Substitutions in a minibinder against a bacterial ferritin-like protein

The target, a bacterial ferritin-like protein: MEEKMNIYLANLVSFYHKLQSYHWYVQGCSFFQSHAKLEEFYNAVNAQIDELAELMLMSGRKPVSTMKGFAALATVSDAPGDFSKDMSAVFGDVLKDFEAMRRSAEEIRAEADKTGDNLVSVKMDDFIEGYAKTIWMLKSMLA

The starting binder, 76 residues long: MSRLARMLREVSRAFRRFMQTGDPNDQARQQALYDAWNRYANENPEEFERFRPARRAAKRAAEARGLSPRDRDADQ

Here is the predicted structure of the unmutated complex.
């Protein structure tokens, strides 16, 4: 459990930074909407980083807390900023990463249900519900 | 307010106190309340299965009113 939660935490940290990078580098017709939406996303992911770390502490677990530690665990891809990257490619990558975050939360919920760690399970319900809404919106945008 | 919701409020309050004080006694109290909450839920599976959807409904209702996550937790 602790290892799964730390991998998820590291991916949230990496994803937060990727969303900021996209927020800095997006250009084009829908700039104002895309720039604002990416900021909304990284603020939401940043809140989840704190909530997950605090849930780990509440459950007697130790969150990873160094940049080297996050980099060693994260599987979310990053890339250099790119002013020429297409908006649909940016949000397609963002969608892929939100789907990965949802899968991580679902895996943690499933293990929590097996082991009777019911508060972890209940907290993962909240994250999964938020991802379901965000994923639906991104799919609608990219349709 | 369900007993699970009331006990969860006590876990959250004890955790916030530990975050404010850094006192090992506050941490131990929070851990004990966390463990007690999990034990109660495991011993009362029908109450827990009713609690889960009720909590999510309460959080959606609080979010629609513009309450903070901490305020939404207090509505359970």
């Amino acid at each position: 459990m602790e290892e799964k939660m730390n991998i998820y935490l590291a991916n949230l940290v990496s994803f937060y930074h990727k969303l900021q990078s996209y927020h800095w580098y997006v250009q084009g017709c829908s700039f104002f909407q895309s720039h604002a939406k990416l900021e909304e996303f990284y603020n939401a992911v940043n809140a989840q980083i704190d909530e997950l770390a605090e849930l780990m502490l509440m459950s007697g677990r130790k969150p990873v807390s160094t940049m080297k530690g996050f980099a060693a665990l994260a599987t979310v891809s990053d890339a250099p900023g790119d002013f020429s990257k297409d908006m649909s490619a940016v949000f397609g990558d963002v969608l892929k990463d939100f789907e990965a975050m949802r899968r991580s939360a679902e895996e943690i919920r499933a293990e929590a249900d097996k082991t009777g760690d019911n508060l972890v399970s209940v907290k993962m319900d909240d994250f999964i519900e938020g991802y379901a809404k965000t994923i639906w919106m991104l799919k609608s945008m990219l349709a | 307010m369900s007993r699970l919701a009331r006990m969860l409020r006590e876990v959250s309050r004890a955790f916030r106190r530990f975050m404010q004080t850094g006192d090992p006694n506050d941490q131990a109290r929070q851990q004990a309340l966390y463990d007690a909450w999990n034990r109660y839920a495991n011993e009362n599976p029908e109450e827990f299965e009713r609690f889960r959807p009720a909590r999510r409904a309460a959080k959606r209702a609080a979010e629609a009113r513009g309450l903070s996550p901490r305020d939404r937790d207090a509505d359970q």

The site is mostly helical. The target offers nonpolar side chains at L57, M58, L119 and V122, a polar stretch at G116, D117 and N118, and an acidic patch made of D113, D125, D126 and E129. Binder helices 1 and 2 lie over target M58 and L119, while helix 3 passes target V122 and faces the acidic patch.

All structures and binding effects described here are computed predictions, not experimental measurements. Each mutant carries a substitution in the binder and is compared with the reference, meaning the best design so far.

1. Is my colleague right that K59→G binds more poorly than the reference? Yes, the prediction is for weaker binding. K59, in helix 3, rests against target D126 and forms a salt bridge with it, whereas glycine makes no lasting contact. The lost bridge need not be the cause, since glycine also makes a backbone more flexible and may loosen this helix. The starting design remains the reference.

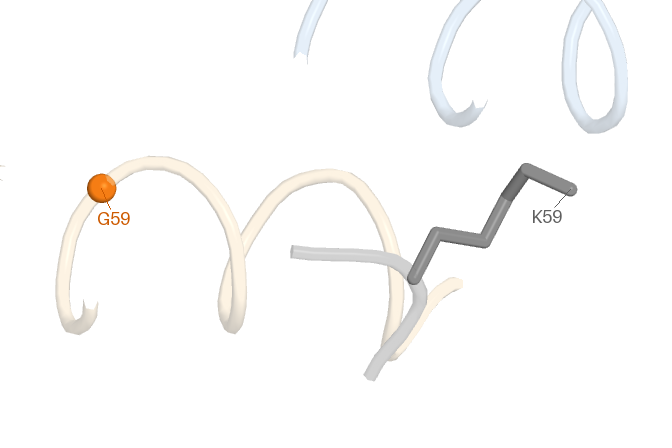
K59→G, with the old binder laid onto the new pose; close-ups show the old side chain in gray, the new in orange and target residues in blue, though none is near enough to draw here. Here and below, any dashes link polar atoms that lie close in one sampled model; the text goes by what most predictions agree on, which may be fewer bonds.

2. Which binds more strongly, R55→N or the reference? Neither; they look equivalent in the model, and R55 stays. This helix 3 arginine lies against target V122 and pairs with target D126, but it also sits near the positive charge of target K123. Asparagine only grazes target V122 and D126. Relief from repulsion, together with a new salt bridge from binder R56 to target D125, may offset what is lost.

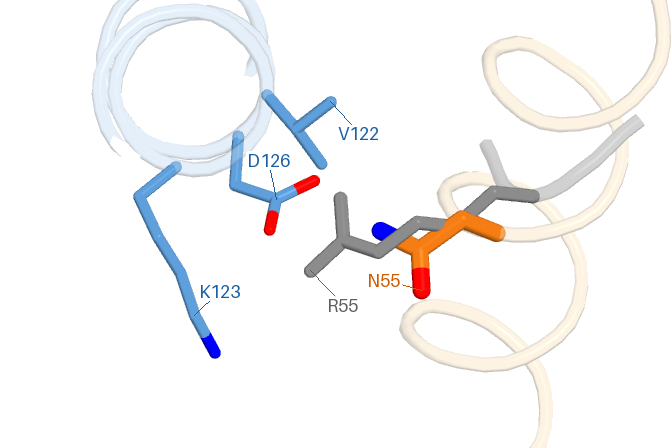
R55→N beside target V122, K123 and D126.

3. How does R56→Q change affinity for the target? It is predicted to leave it about the same, and is not kept. Glutamine preserves the packing of this helix 3 position against target D125 and adds a hydrogen bond to target E129. A flexible, neutral polar side chain apparently serves as well as a charged one here.

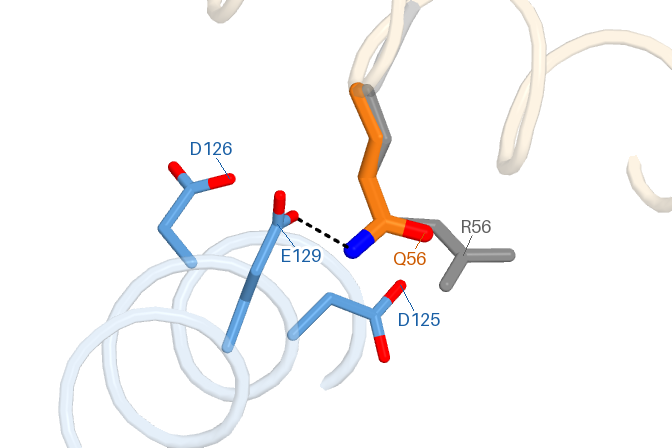
R56→Q with target D125, D126 and E129.

4. What is the likely effect of F15→L? A large loss in predicted binding, so F15 is retained. From helix 1, its ring covers target E54, L57 and M58, while leucine reaches only the last two. Binder N42 also loses its hydrogen bond to the backbone of target G116, and new packing by binder R52 and P69 does not make up the difference. The patch seems to need the breadth of the ring as well as its nonpolar character.

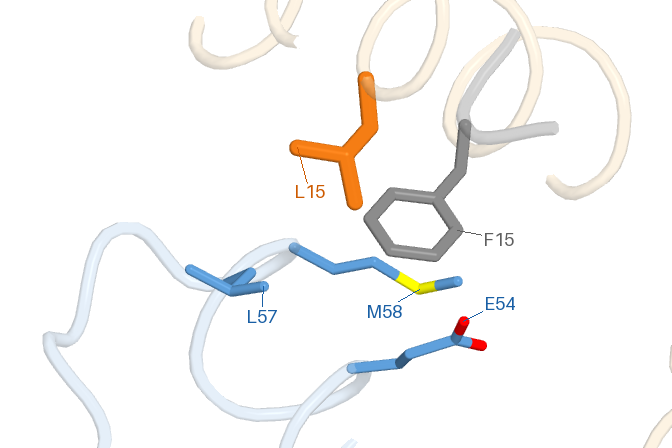
F15→L against target E54, L57 and M58.

5. Does F48→N make the binder less effective? Yes, it is expected to bind less well, and the reference stands. F48, in helix 3, lies against target N118 and V122. Asparagine hydrogen-bonds to the former but leaves the latter. Although binder R52 gains contacts with target S121 and V122, a small amide is probably a poor replacement for a ring covering a nonpolar surface.

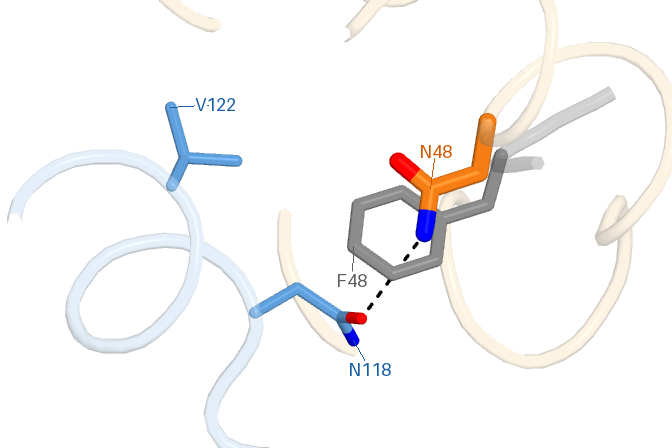
F48→N near target N118 and V122.

6. Is it true, as my colleague thinks, that R52→H weakens binding? Yes, by a wide margin in the prediction, and it is dropped. From helix 3, R52 forms salt bridges with target D113 and D125 and a hydrogen bond with target S121. Histidine touches target V122 and D125, hydrogen-bonding to the latter, but the pose shifts and binder R55 loses its hold on target V122 and D126. Shorter and mostly uncharged, histidine probably cannot span the two aspartates.

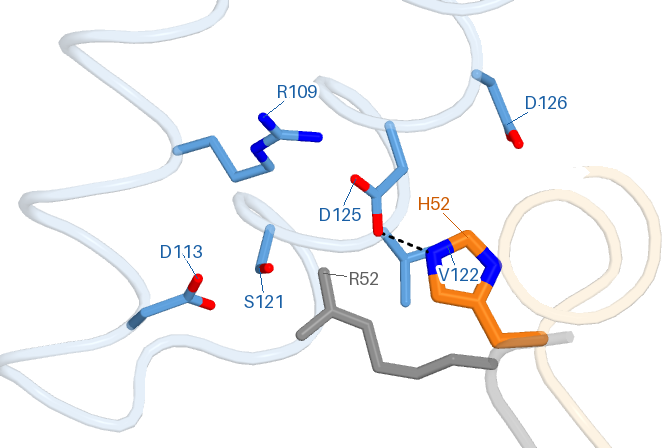
R52→H among target R109, D113, S121, V122, D125 and D126.

7. Ranking R56→H against the reference, which binds more strongly? The reference is predicted to, and it stays. Histidine gives up arginine's packing against target D125 and instead leans on target E129, forming a hydrogen bond there. Glutamine makes that bond too while still touching target D125, so the loss of that contact, or the stiffer shape of the ring, may account for the difference.

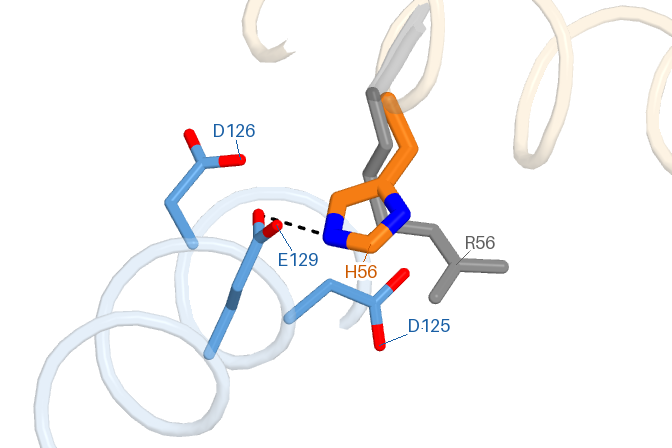
R56→H with target D125, D126 and E129.

8. How does N42→F change affinity? It lowers the computed affinity and is set aside. N42, in helix 2, hydrogen-bonds to target N118 and the backbone of target G116. Phenylalanine can do neither and only brushes target N118, though binder R56 gains a salt bridge to target D125. The cost may come more from placing a bulky nonpolar ring at a polar edge than from the missing bonds themselves.

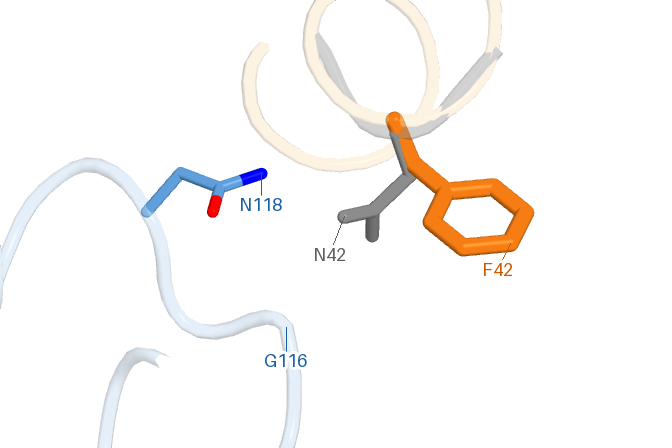
N42→F beside target G116 and N118.

9. What is K59→V likely to do? It gives a gain in predicted binding, and this mutant becomes the reference. Valine surrenders the salt bridge to target D126 and scarcely reaches that residue, while binder P69 comes to rest on target E51. The bridge therefore looks dispensable. Since glycine fares worse here, a compact side chain may help helix 3 sit well, although the direct contacts do not explain the gain.

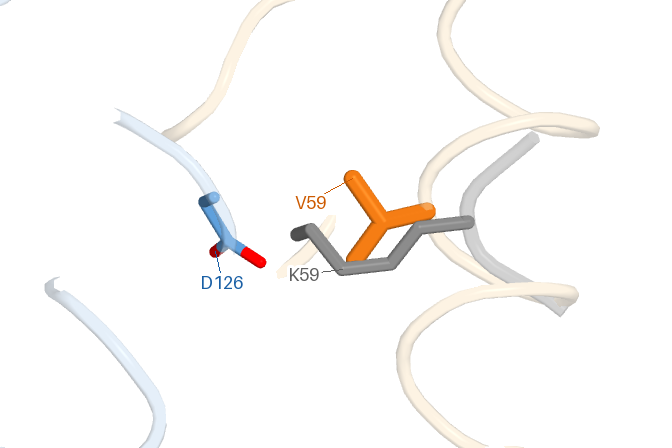
K59→V near target D126.

10. Does W37→F render the binder less effective? No, it is modelled as more effective, and it is carried forward with V59. Both rings reach from helix 2 to target N118 and L119. With the smaller one, other binder residues gain packing: V11 on target L119, Y34 on target D117 and N38 on target N118. Binder R55 loses a hydrogen bond to the backbone of target V122, but phenylalanine seems to let the surrounding surface fit more closely.

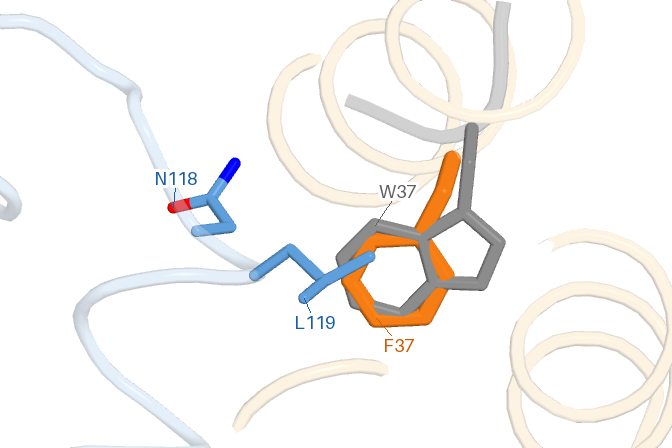
W37→F against target N118 and L119.

11. My colleague suspects that Q20→R binds more poorly than the reference; is that so? No, predicted binding is comparable, and Q20 stays. Neither glutamine nor arginine makes a persistent contact with the target from this helix 1 position. Extra positive charge seems to bring little without a partner, even when the site is acidic.

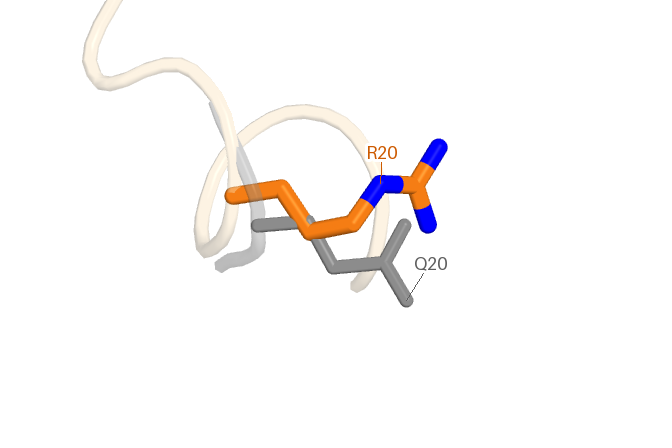
Q20→R, with no target residue near enough to draw.

12. Which is the stronger binder, A41→Y or the reference? The reference, by a large predicted margin, so A41 is kept. Alanine and tyrosine both touch target N118 from helix 2. With tyrosine, however, binder F51 and R55 come away from target V122, and binder R72 loses its salt bridge to target E51. The large ring probably acts as a wedge in a space suited to a methyl group.

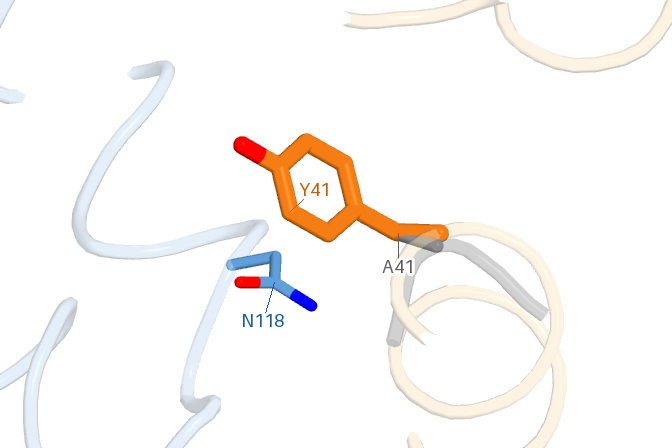
A41→Y beside target N118.

13. What does P69→G do to affinity? Probably little, according to the model, and the reference is unchanged. P69, in helix 4, rests on target E51, whereas glycine only skims target E51 and K123. Neither that packing nor the rigidity of proline appears to contribute much.

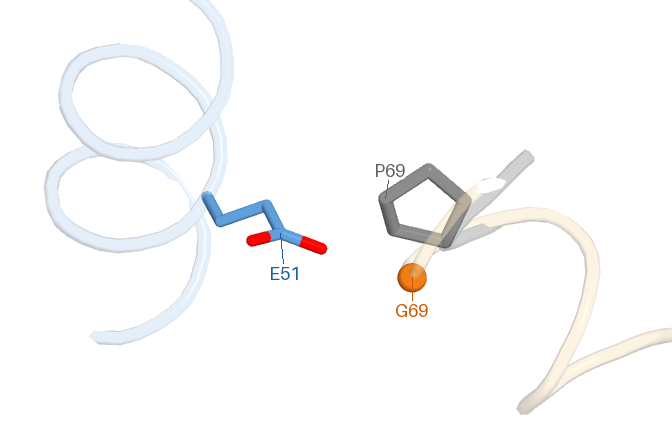
P69→G near target E51.

14. What effect should be expected from R55→M? A steep fall in predicted binding, so R55 remains. Methionine lies against target L119 and V122 and has no salt bridge to target D126. Binder N42 gains packing on target G116, but binder V11 leaves target L119, and binder F37 and N38 lose contacts with target N118. Asparagine also lacks the bridge and is tolerated in the starting design, so the likelier problem is that methionine disturbs the fit around target L119.

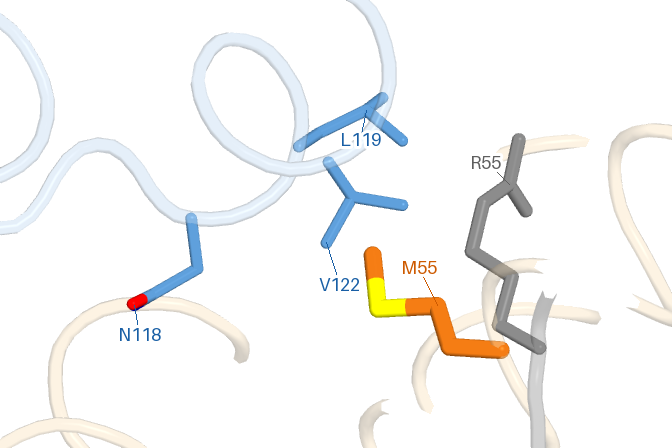
R55→M with target N118, L119 and V122, the old binder laid onto the new pose.

15. Is the binder less effective with R52→Y? Yes, far less in the prediction, and the substitution is rejected. Tyrosine escapes arginine's closeness to the positive target R109, but it merely rests on target V122, abandoning the bonds to target D113, D125 and S121. The pose shifts, binder R55 takes up target D113 and S121, and packing around target N118 and L119 thins. As with histidine, the result suggests that arginine here holds the binder in register.

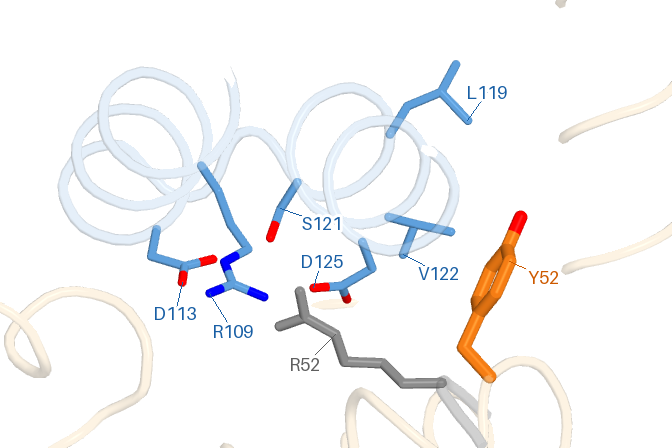
R52→Y among target R109, D113, L119, S121, V122 and D125.

16. Would my colleague be right to expect poorer binding from Q31→L? No, computed binding is much the same, and Q31 is retained. This helix 2 glutamine makes only glancing contact with target M58, S59 and G60. Leucine does likewise and also brushes target L57, while binder V11 gains packing on target M58. The position may be too peripheral for a nonpolar side chain to pay off.

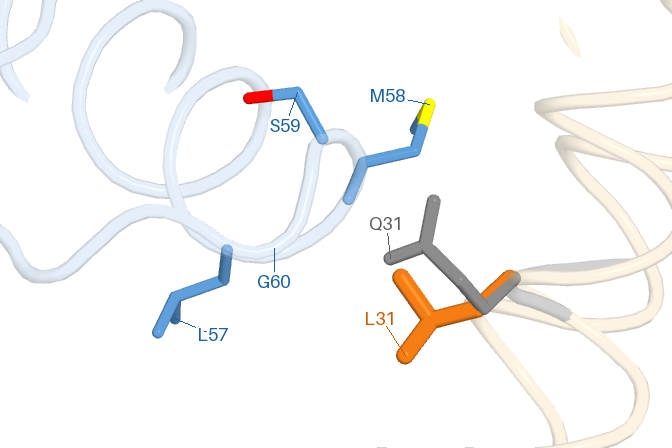
Q31→L near target L57, M58, S59 and G60.

17. Between R72→F and the reference, which binds more strongly? The mutant appears stronger in the model and becomes the reference, keeping V59 and F37. R72, in helix 4, forms a salt bridge with target E51, while phenylalanine has no stable target contact. Binder P69 also leaves target E51. Elsewhere, binder V11 meets target M58, binder R52 settles against target S121, and binder R55 hydrogen-bonds to the backbone of target V122. The benefit is presumably indirect, perhaps a small adjustment in how the helices sit.

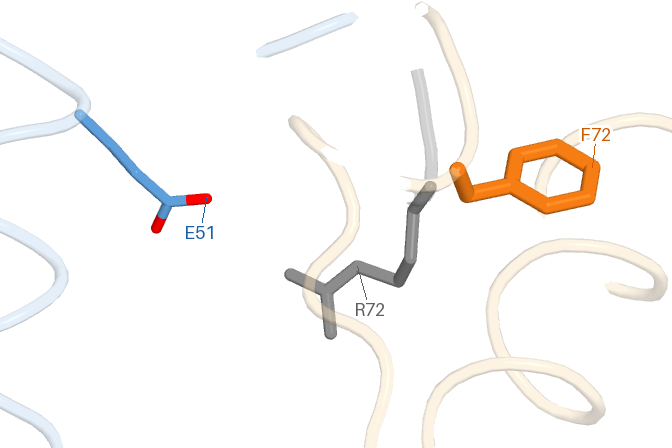
R72→F with target E51.

18. How does P69→R alter affinity? The prediction leaves it essentially unchanged, so P69 stays. In this reference, proline touches target D126. Arginine keeps that contact, reaches target F127 and forms a salt bridge with target E51, while binder R55 loses its bond to the backbone of target V122. The cost of ordering and desolvating a long charged side chain may cancel the added contacts.

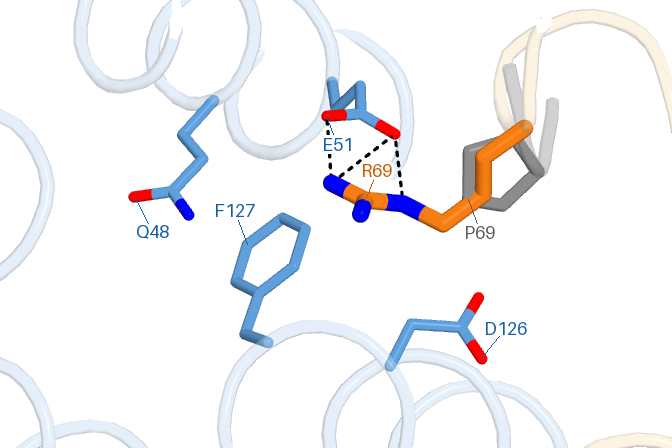
P69→R among target Q48, E51, D126 and F127.

19. What is the likely effect of N42→Q? No real change in predicted binding, and N42 is kept. The longer amide loses the hydrogen bonds to target G116 and N118 and only grazes the latter. Phenylalanine loses the same bonds and fares worse, albeit in an earlier reference, which suggests that polarity or modest bulk matters more here than those particular bonds.

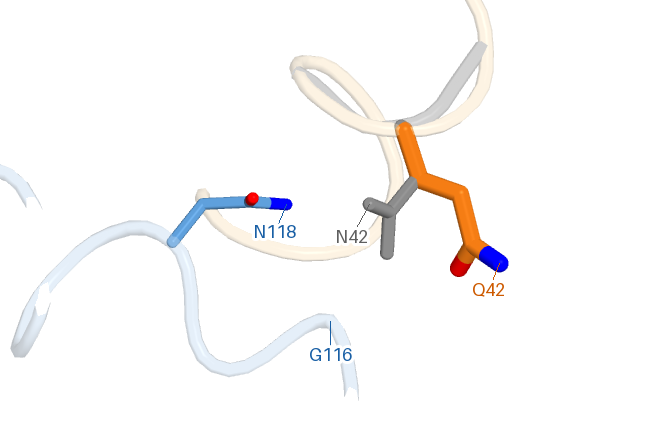
N42→Q beside target G116 and N118.

The best design overall is W37→F + K59→V + R72→F, which is predicted to bind far better than the start.

Its sequence: MSRLARMLREVSRAFRRFMQTGDPNDQARQQALYDAFNRYANENPEEFERFRPARRAAVRAAEARGLSPRDFDADQ

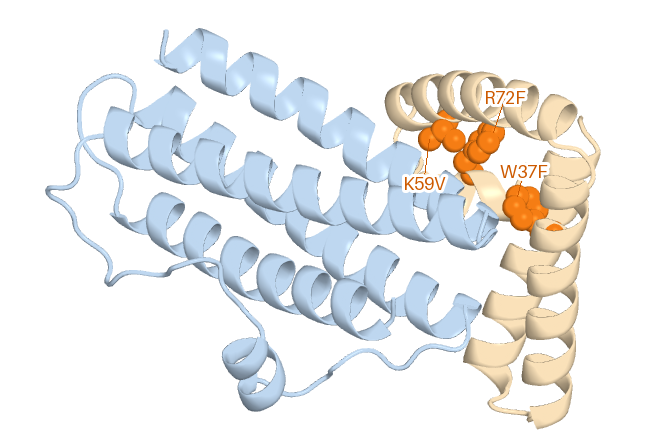
The whole final complex, with the target in pale blue, the binder in pale orange and the side chains that differ from the start as orange spheres.

What, then, does this target want from a binder? The predictions favor aromatic cover for its nonpolar surface, with binder F15 over target L57 and M58 and binder F48 over target V122. They also favor arginine at binder position 52, where it links target D113, S121 and D125. Around target N118 and L119 they reward a close fit, with phenylalanine over tryptophan at binder position 37 and a small residue at 41. Binder Y34 and N38 supply hydrogen bonds in that region, though neither is varied here.

Elsewhere in the binder, the predictions prefer valine at 59 and phenylalanine at 72 to the original charged residues, so a salt bridge is not always worth keeping. Positions 42, 55 and 56 do best with polar, nonaromatic side chains, while 20, 31 and 69 are indifferent to the changes tried. The choices they disfavor are a ring in place of R52, leucine at 15, a small polar residue at 48, bulk at 41, phenylalanine at 42, methionine at 55, histidine at 56 and glycine at 59.